# Minibinder substitutions against a Paenibacillus ABC transporter permease

The target was an ABC transporter permease from Paenibacillus, possibly a single domain of it.

Target sequence: MQLCKHWLIRSSGRGLCGATAVTACAGMTLAWHHNVNVLLVHMKEKGQSVEALFPSSIMPMAVADEPLKIPNGWRSLLRLYEHRQLDAKLFVSCAVQVMNRLDIIPGFEGGDNRLRIDLMSKVMETAGKCYDIVLWDVDEQDAAAAEIHNANGGSGFAGTIIVLPQVRRLLEEVFRMRQMNASAYVLGMYDAAARLNSANVKRQYKLSEPLFTMPYSAAYRNAADEKRLLAWFMHLSMQHKRGKRSLFMAEQQRLARFIMDESGFHRQSGAKGREMPG

Starting binder: MSPEEAFEEAIRRYKESGSDEDLAELLAAFARAANEPGIAELFLEVLSSIPDEDDREYVQRQVDRLSS

Here is the predicted structure of the unmutated complex.
Amino acid sequence: MQLCKHWLIRSSGRGLCGATAVTACAGMTLAWHHNVNVLLVHMKEKGQSVEALFPSSIMPMAVADEPLKIPNGWRSLLRLYEHRQLDAKLFVSCAVQVMNRLDIIPGFEGGDNRLRIDLMSKVMETAGKCYDIVLWDVDEQDAAAAEIHNANGGSGFAGTIIVLPQVRRLLEEVFRMRQMNASAYVLGMYDAAARLNSANVKRQYKLSEPLFTMPYSAAYRNAADEKRLLAWFMHLSMQHKRGKRSLFMAEQQRLARFIMDESGFHRQSGAKGREMPG
Amino acid sequence: MSPEEAFEEAIRRYKESGSDEDLAELLAAFARAANEPGIAELFLEVLSSIPDEDDREYVQRQVDRLSS
Repeated sequence: MQLCKHWLIRSSGRGLCGATAVTACAGMTLAWHHNVNVLLVHMKEKGQSVEALFPSSIMPMAVADEPLKIPNGWRSLLRLYEHRQLDAKLFVSCAVQVMNRLDIIPGFEGGDNRLRIDLMSKVMETAGKCYDIVLWDVDEQDAAAAEIHNANGGSGFAGTIIVLPQVRRLLEEVFRMRQMNASAYVLGMYDAAARLNSANVKRQYKLSEPLFTMPYSAAYRNAADEKRLLAWFMHLSMQHKRGKRSLFMAEQQRLARFIMDESGFHRQSGAKGREMPG
Repeated sequence: MSPEEAFEEAIRRYKESGSDEDLAELLAAFARAANEPGIAELFLEVLSSIPDEDDREYVQRQVDRLSS
């Protein structure tokens, strides 16, 4: 049995670089193309991360007139944890399904959302009984993200992916200290026409880690705003398969393959594996 | 609307339009419903409604992958 692998996907700013988009698209790519069970998790309020990109029929409804509401999300996880009832079966009941093999834990519904290391440890352990890969969408400013990263020197998190903006001042701040344990970087909302393109960023900051991009896409933005991201992803995947090259899809496939390889998952029989990056 | 009902509606819409957009919606609806019994078989019955052979092969492969 393959052990579950947790990945941190961190923003390097106030979400201007698209870490939530990277998390959602990597999740869809892994679930749709790689036969793994994927969970997306974040530590923000409900509606502030990945669940906001999908139809409200799959999200918990915090509406006063709802006749009956099934509890889920972080609030339910916390309550189960406090009562010593959190197990694999009840964990899954706290998730919402985006598609087969792709679930999300909705965020907090107001109130105190402080996370503790002991709760995080239990969540990671329990999710590992239900999922193959767990992607954590976290902000750079989130103190819990720093504690998670430091506490898991190889025993919990398989790696960290840092999402970067193409802004010189912000890149200088990120790389000035070089104290991050990044497994890879992603240039979010990527504009290939900018002088700080992927090749120049890699060269200027002497990155030894893999560097991916998530191209800027008005089509992505429209699909996310209209909560039809899954259908848009399916359309893009079909066009890419037909040979109408999609840089967006090619980069998502590169990132997903990196995550699969670094997590130690075997490729499907009969398919050629991608070349090892390092 | 249940994932099964949404999938059946997506089939109907695609059969009416034949558009790539509705095929993508159909794939998304399938992905949401794929855990339910009979859904993979129902989608395979729809394959003949997809005119392009390469598209049919792609859809068949994704149905097999997601349903396994």

All structures and binding outcomes here are model predictions, and experiments might show something different.

## Helix 2 and the opposing target helix

The variant p.Asp20Phe/p.Ala24Glu/p.Glu25Phe/p.Asn35Asp came out far behind the starting design in the prediction. It had no reliable pose. Binder Asp20 had formed a salt bridge with target Arg242 and a hydrogen bond with Gln239, neither available to a phenylalanine side chain. Glu24 may also have crowded target Met234 and His235.

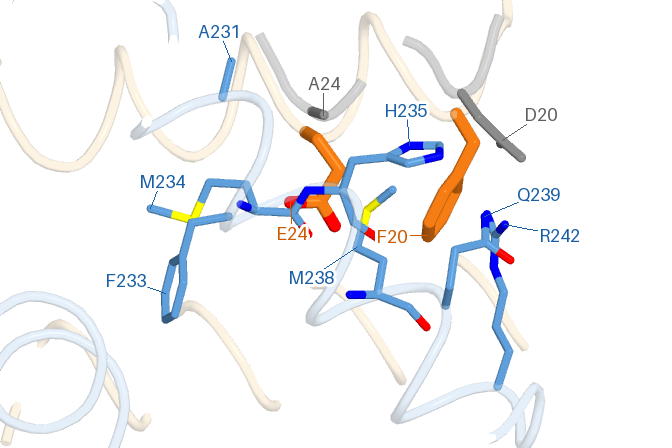
Substitutions p.Ala24Glu/p.Asp20Phe overlaid on the earlier pose, with old side chains gray, new ones orange and target residues, including Met234, His235 and Arg242, blue. Each close-up shows one of several predicted models, with close polar atoms joined by dashes; the text counts only contacts that most of the models share.

With p.Leu23Ile/p.Arg65Ser, the prediction fell far behind the running best. Binder Leu23 had rested on target Met238, and Arg65 on His33 and Asn35. Branching near the backbone at 23 or shortening at 65 could have disturbed that packing, but no dependable pose emerged.

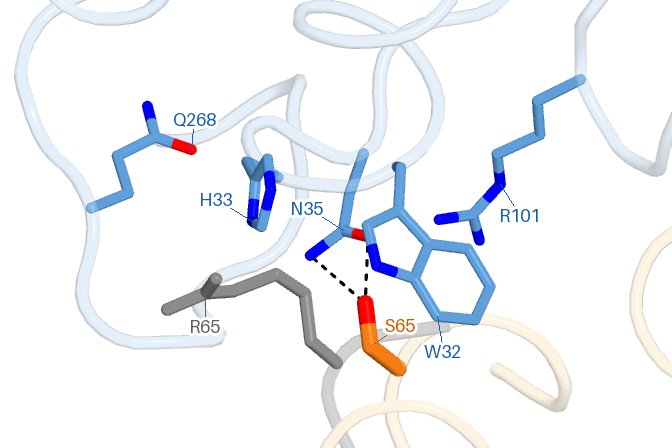
Substitution p.Arg65Ser near target Trp32, His33 and Asn35.

The combination p.Ala24Met/p.Ala28Pro/p.Tyr58Phe/p.Ser68Gly came out far behind in the prediction. Its placement was uncertain. Proline may have distorted binder helix 2 where Ala28 met target Leu230 and Ala231, while Phe58 lacked the hydroxyl suited to hydrogen bonding with target Trp32.

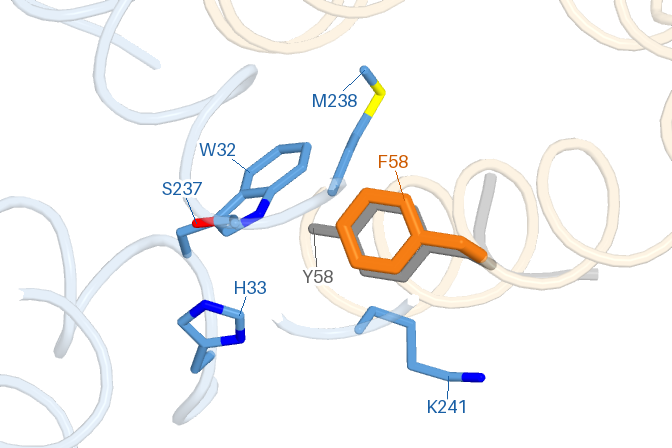
Substitution p.Tyr58Phe overlaid on the earlier pose, near target Trp32, Met238 and Lys241.

The prediction put p.Leu23Glu/p.Ala24Ile/p.Asp55Trp/p.Gln62Arg far behind. No convincing complex formed. Glu23 brought charge to a position facing nonpolar target Met238, and Trp55 could not keep the binder's salt bridge from that position to target Arg242. Either may have contributed.

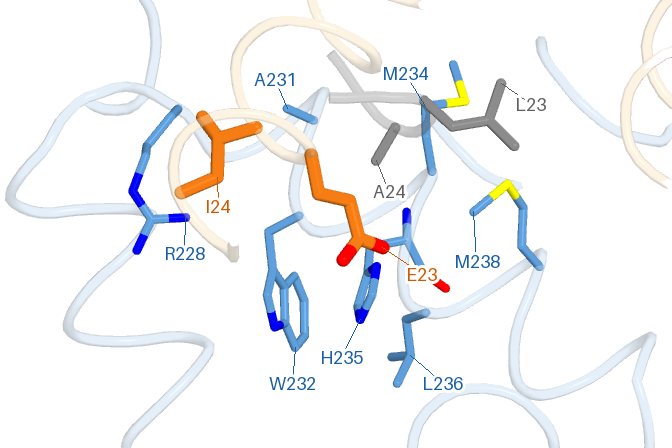
Substitutions p.Ala24Ile/p.Leu23Glu overlaid on the earlier pose, near target Met234, His235 and Met238.

Next, p.Leu23Ile/p.Ala34Arg came out far behind in the prediction. Binder Ala34 had lain against target Asn100, perhaps with little room for arginine. The pose was unresolved, and Ile23, shared with an earlier variant, was also a possible cause.

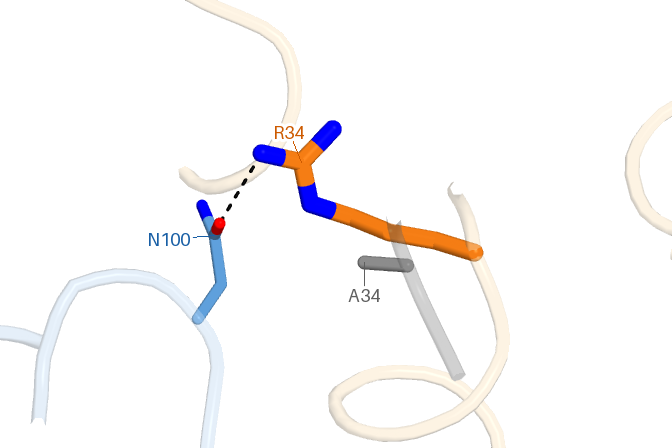
Substitution p.Ala34Arg beside target Asn100.

## The surface around target Trp32 and Met238

For p.Glu25Met/p.Ala28Leu/p.Asn35Leu/p.Tyr58His, the predicted result was far behind the running best. The binder found no reliable position. Its Tyr58 had bonded to target Trp32 while lying against Met238 and Lys241, a span histidine might not cover. Leu28 also added bulk facing target Leu230 and Ala231.

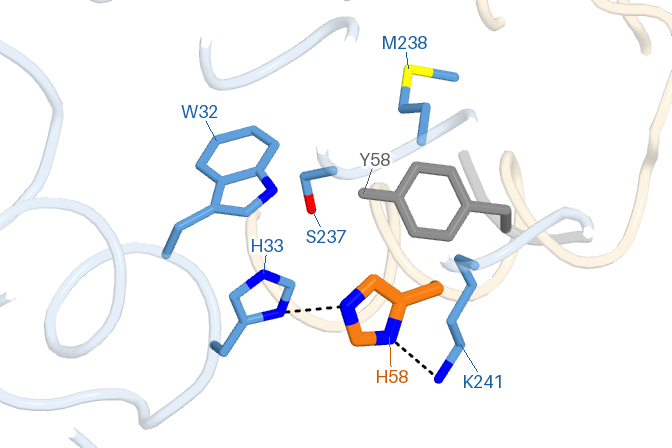
Substitution p.Tyr58His near target Trp32, Met238 and Lys241.

The variant p.Asp20Ile/p.Glu25Gly/p.Arg32Leu/p.Leu66Pro landed far behind in the prediction. Its pose could not be trusted. Binder Leu66 had contacted target Trp32, Met99 and Asn100. Proline there and glycine at 25 could have weakened both binding helices, and Ile20 removed a charge partner for target Arg242.

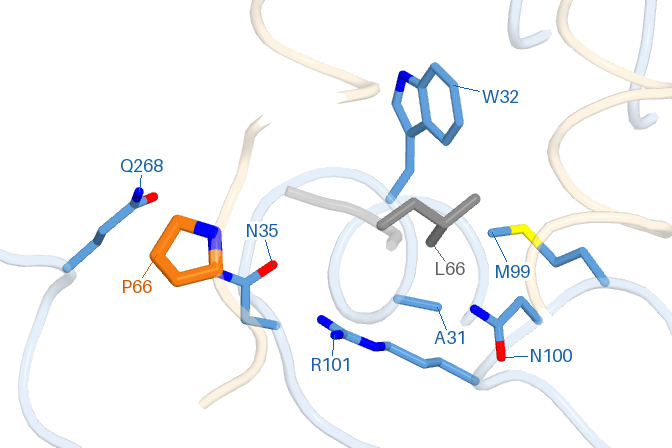
Substitution p.Leu66Pro overlaid on the earlier pose, near target Trp32, Met99 and Asn100.

In the prediction, p.Asp20Gln/p.Leu23Trp/p.Leu27Ile/p.Ser68Asp came out far behind. No clear pose was obtained. Binder Leu23 and Leu27 had together covered target Met238, with Leu27 also reaching Trp32 and Met234. The replacements were still hydrophobic, but their shapes may have fitted poorly, and Gln20 gave up a negative charge.

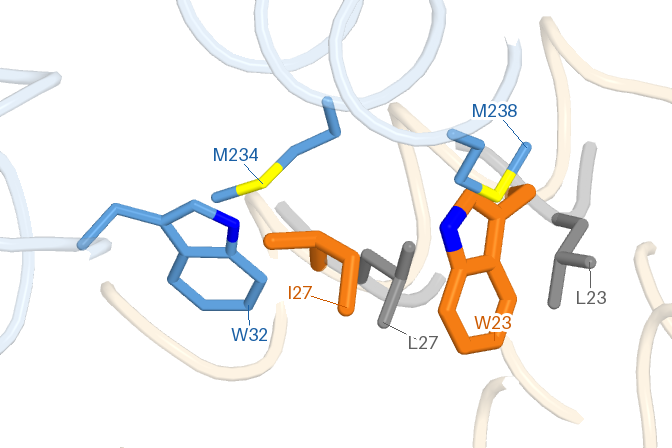
Substitutions p.Leu27Ile/p.Leu23Trp overlaid on the earlier pose, near target Trp32, Met234 and Met238.

## Helix 4 and target His33 and Asn35

The pair p.Leu23Ala/p.Arg65Met came out far behind in the prediction. Binder Ala23 still touched target Met238, though with less surface to offer. Met65 packed on target Asn35 and made a backbone hydrogen bond with it, but lost arginine's contacts with His33 and Arg101. Binder Asp20 also lost target Gln239, and Leu66 lost Met99, suggesting a looser fit overall.

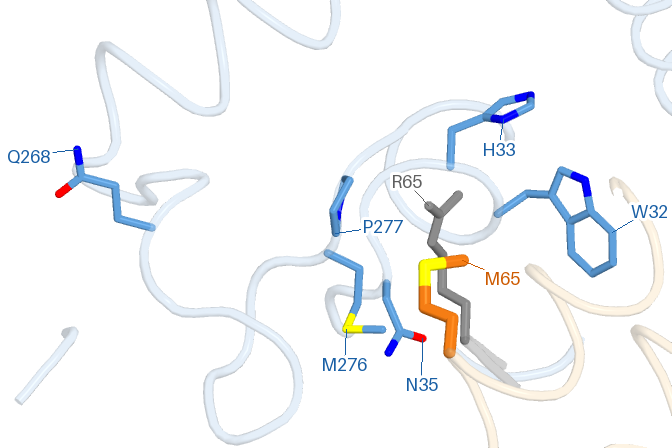
Substitution p.Arg65Met near target Trp32, His33 and Asn35.

The prediction placed p.Asp20Glu/p.Glu25Phe/p.Asp55Lys/p.Arg65Ile far behind. It yielded no dependable pose. Lys55 reversed a binder charge that had paired with target Arg242, plausibly turning attraction into repulsion, although the other substitutions could also have mattered.

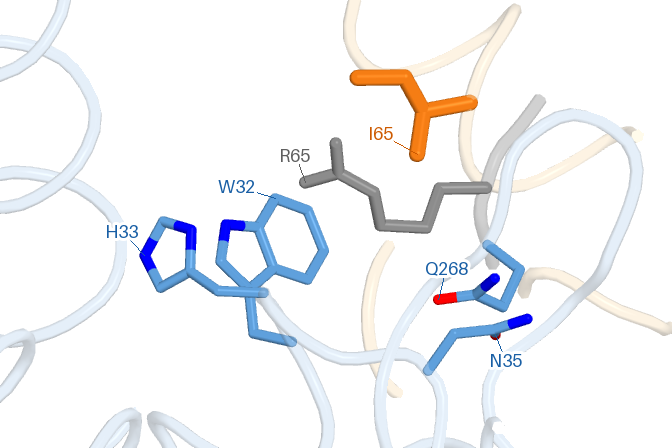
Substitution p.Arg65Ile near target Trp32, His33 and Asn35.

With p.Asp20Glu/p.Arg65Gln, the design came out behind in the prediction. Binder Glu20 kept the salt bridge to target Arg242 but not the hydrogen bond to Gln239. Gln65 only grazed target Trp32 and Asn35, and binder Leu66 lost Met99. Thinner packing at the end of helix 4 may explain the decline.

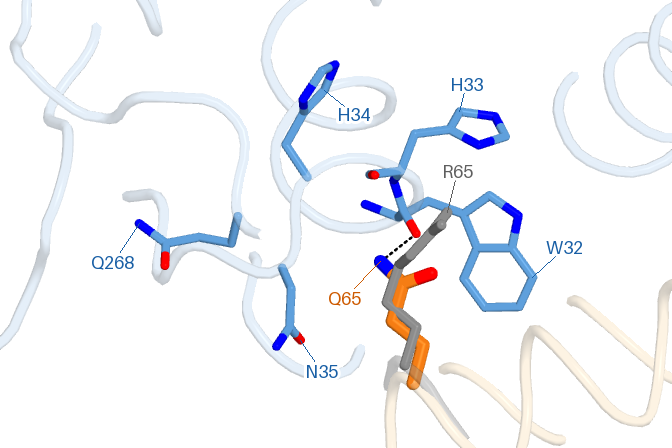
Substitution p.Arg65Gln near target Trp32, His33 and Asn35.

The variant p.Pro3Lys/p.Arg65Leu came out ahead in the prediction and became the running best. Binder Pro3 had made no steady contact, whereas the long, flexible Lys3 hydrogen bonded to target Gln97. Leu65 packed on target Asn35 and formed a backbone hydrogen bond with it. Met65 had done the same in a variant that fell far behind, so those contacts alone did not explain the gain, and neither substitution was tested singly.

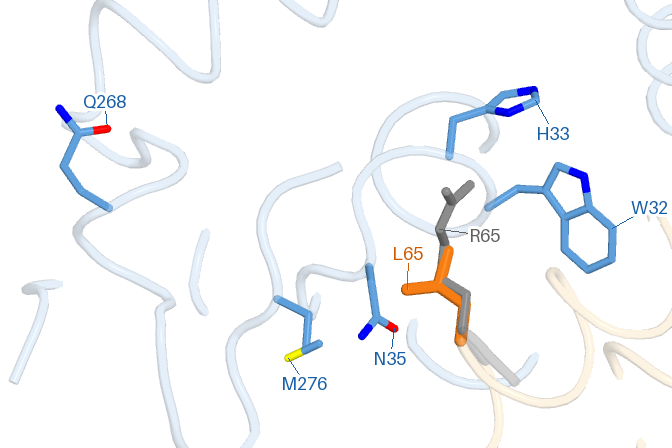
Substitution p.Arg65Leu near target Trp32, His33 and Asn35.

Added to that design, p.Asp52Asn/p.Arg61Glu/p.Gln62Met/p.Leu66Ala came out ahead in the prediction and was carried forward as the running best. Binder Arg61 had made no steady contact, but Glu61 formed a salt bridge with target Lys241, as did the unchanged Glu57. Met62 gave up glutamine's hydrogen bond to the target Trp32 backbone and packed against Trp32, His33 and Pro277. Binder Phe30 also gained contact with Trp32, and Asp54 with Arg242, which Asn52 only brushed.

Better charge pairing and this new packing may have outweighed the losses. Binder Ala66 abandoned leucine's contacts with target Trp32 and Met99 through Arg101, and Asp20 no longer bonded to Gln239.

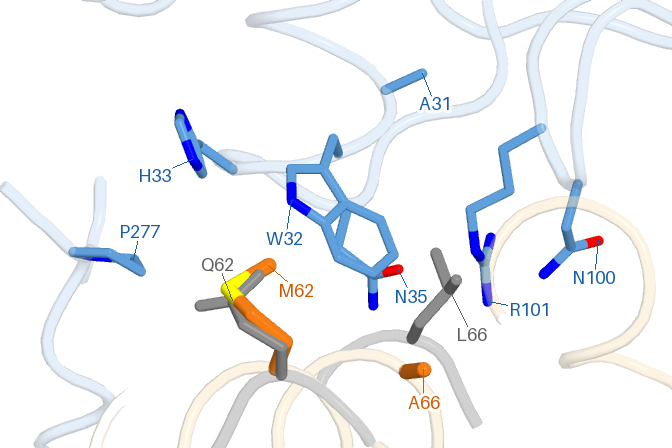
Substitutions p.Leu66Ala/p.Gln62Met near target Trp32, His33, Asn100 and Pro277.

## Helices 2 and 4 around target Trp32 and Met99

Against the new running best, p.Glu25Tyr/p.Arg32Leu/p.Tyr58Asn/p.Leu65Phe came out far behind in the prediction. The binder shifted: Tyr25 met target Ile58 through Pro60 instead of Ala231, and Leu32 met Val98 instead of Met99 and Leu230. Phe65 lay against target Trp32, His33 and Gly270. Asn58 retained only Lys241, losing tyrosine's hydrogen bonds to target Trp32 and His33 and the rest of its packing, which may have unseated the binder.

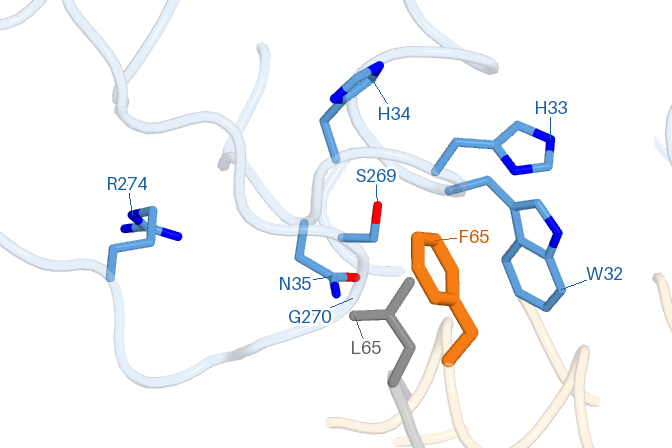
Substitution p.Leu65Phe near target Trp32, His33 and Gly270.

The prediction left p.Ala24Asp/p.Ala28Glu/p.Ala31Ile/p.Met62Leu far behind. No reliable pose remained. The three binder alanines had sat against target residues including Met234, Leu230 and Trp32. Larger side chains, two of them charged, probably suited this close, largely nonpolar contact poorly.

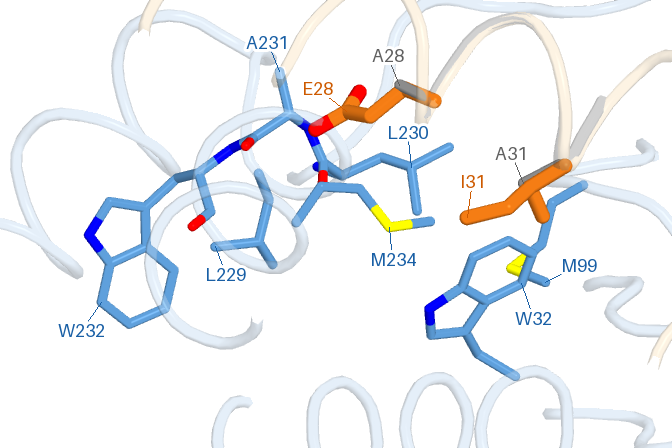
Substitutions p.Ala28Glu/p.Ala31Ile overlaid on the earlier pose, near target Trp32, Met99 and Leu230.

The variant p.Lys3Ala/p.Leu23Phe/p.Ala31Leu/p.Leu65Ala came out far behind in the prediction. Binder Ala3 lost the bond to target Gln97, Ala65 made only glancing contacts, and Phe23 stayed on Met238. Leu31 kept alanine's contacts and added target Leu230 and Met234, but binder Ala24, Phe30 and Ala34 lost Met234, Trp32 and Asn100, respectively. The added bulk may have pushed helix 2 outward.

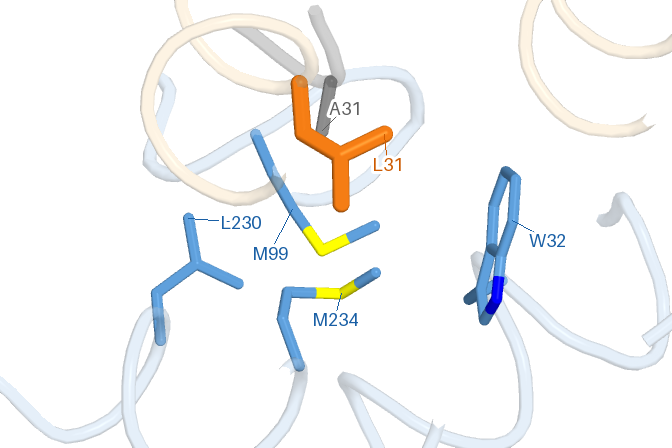
Substitution p.Ala31Leu near target Trp32, Met99, Leu230 and Met234.

## The complete interface

The best design carried p.Pro3Lys/p.Asp52Asn/p.Arg61Glu/p.Gln62Met/p.Arg65Leu/p.Leu66Ala. It came out far ahead of the start in the prediction, with a confidently modelled interface.

Final binder: MSKEEAFEEAIRRYKESGSDEDLAELLAAFARAANEPGIAELFLEVLSSIPNEDDREYVQEMVDLASS

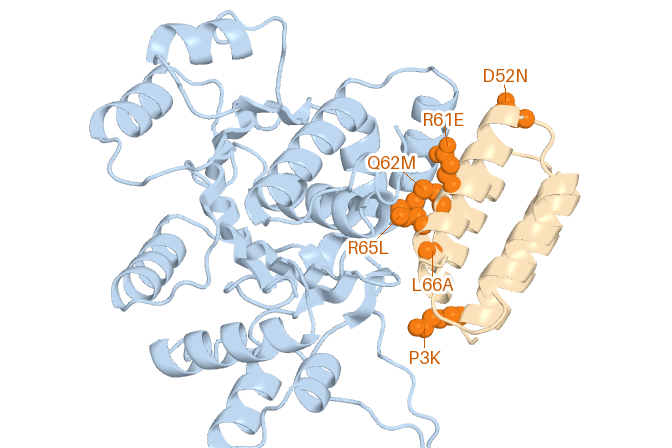
The final complex, with the target pale blue, the binder pale orange and side chains that differ from the start as orange spheres.

Because substitutions always came in groups, the preferences at individual positions were inferred. On binder helix 2, the predictions favored small alanines at 24, 28, 31 and 34, close against target Met234, Leu230, Met99 and Asn100. They favored leucines at 23 and 27 over target Met238, with Phe30 beside Trp32.

On helix 4, they favored Tyr58, combining packing on target Met238 with hydrogen bonds to Trp32 and His33, alongside flexible, nonpolar Met62 and medium-sized Leu65. A large side chain at 66 was dispensable in that setting. At the edges, the favored design paired Asp20 and Asp55 with target Arg242, Glu57 and Glu61 with Lys241, and Lys3 with Gln97.

The predictions argued against bulk or charge at the helix 2 alanines, replacing Leu23 or Tyr58, proline within the binding helices, and positive charge facing target Lys241 and Arg242.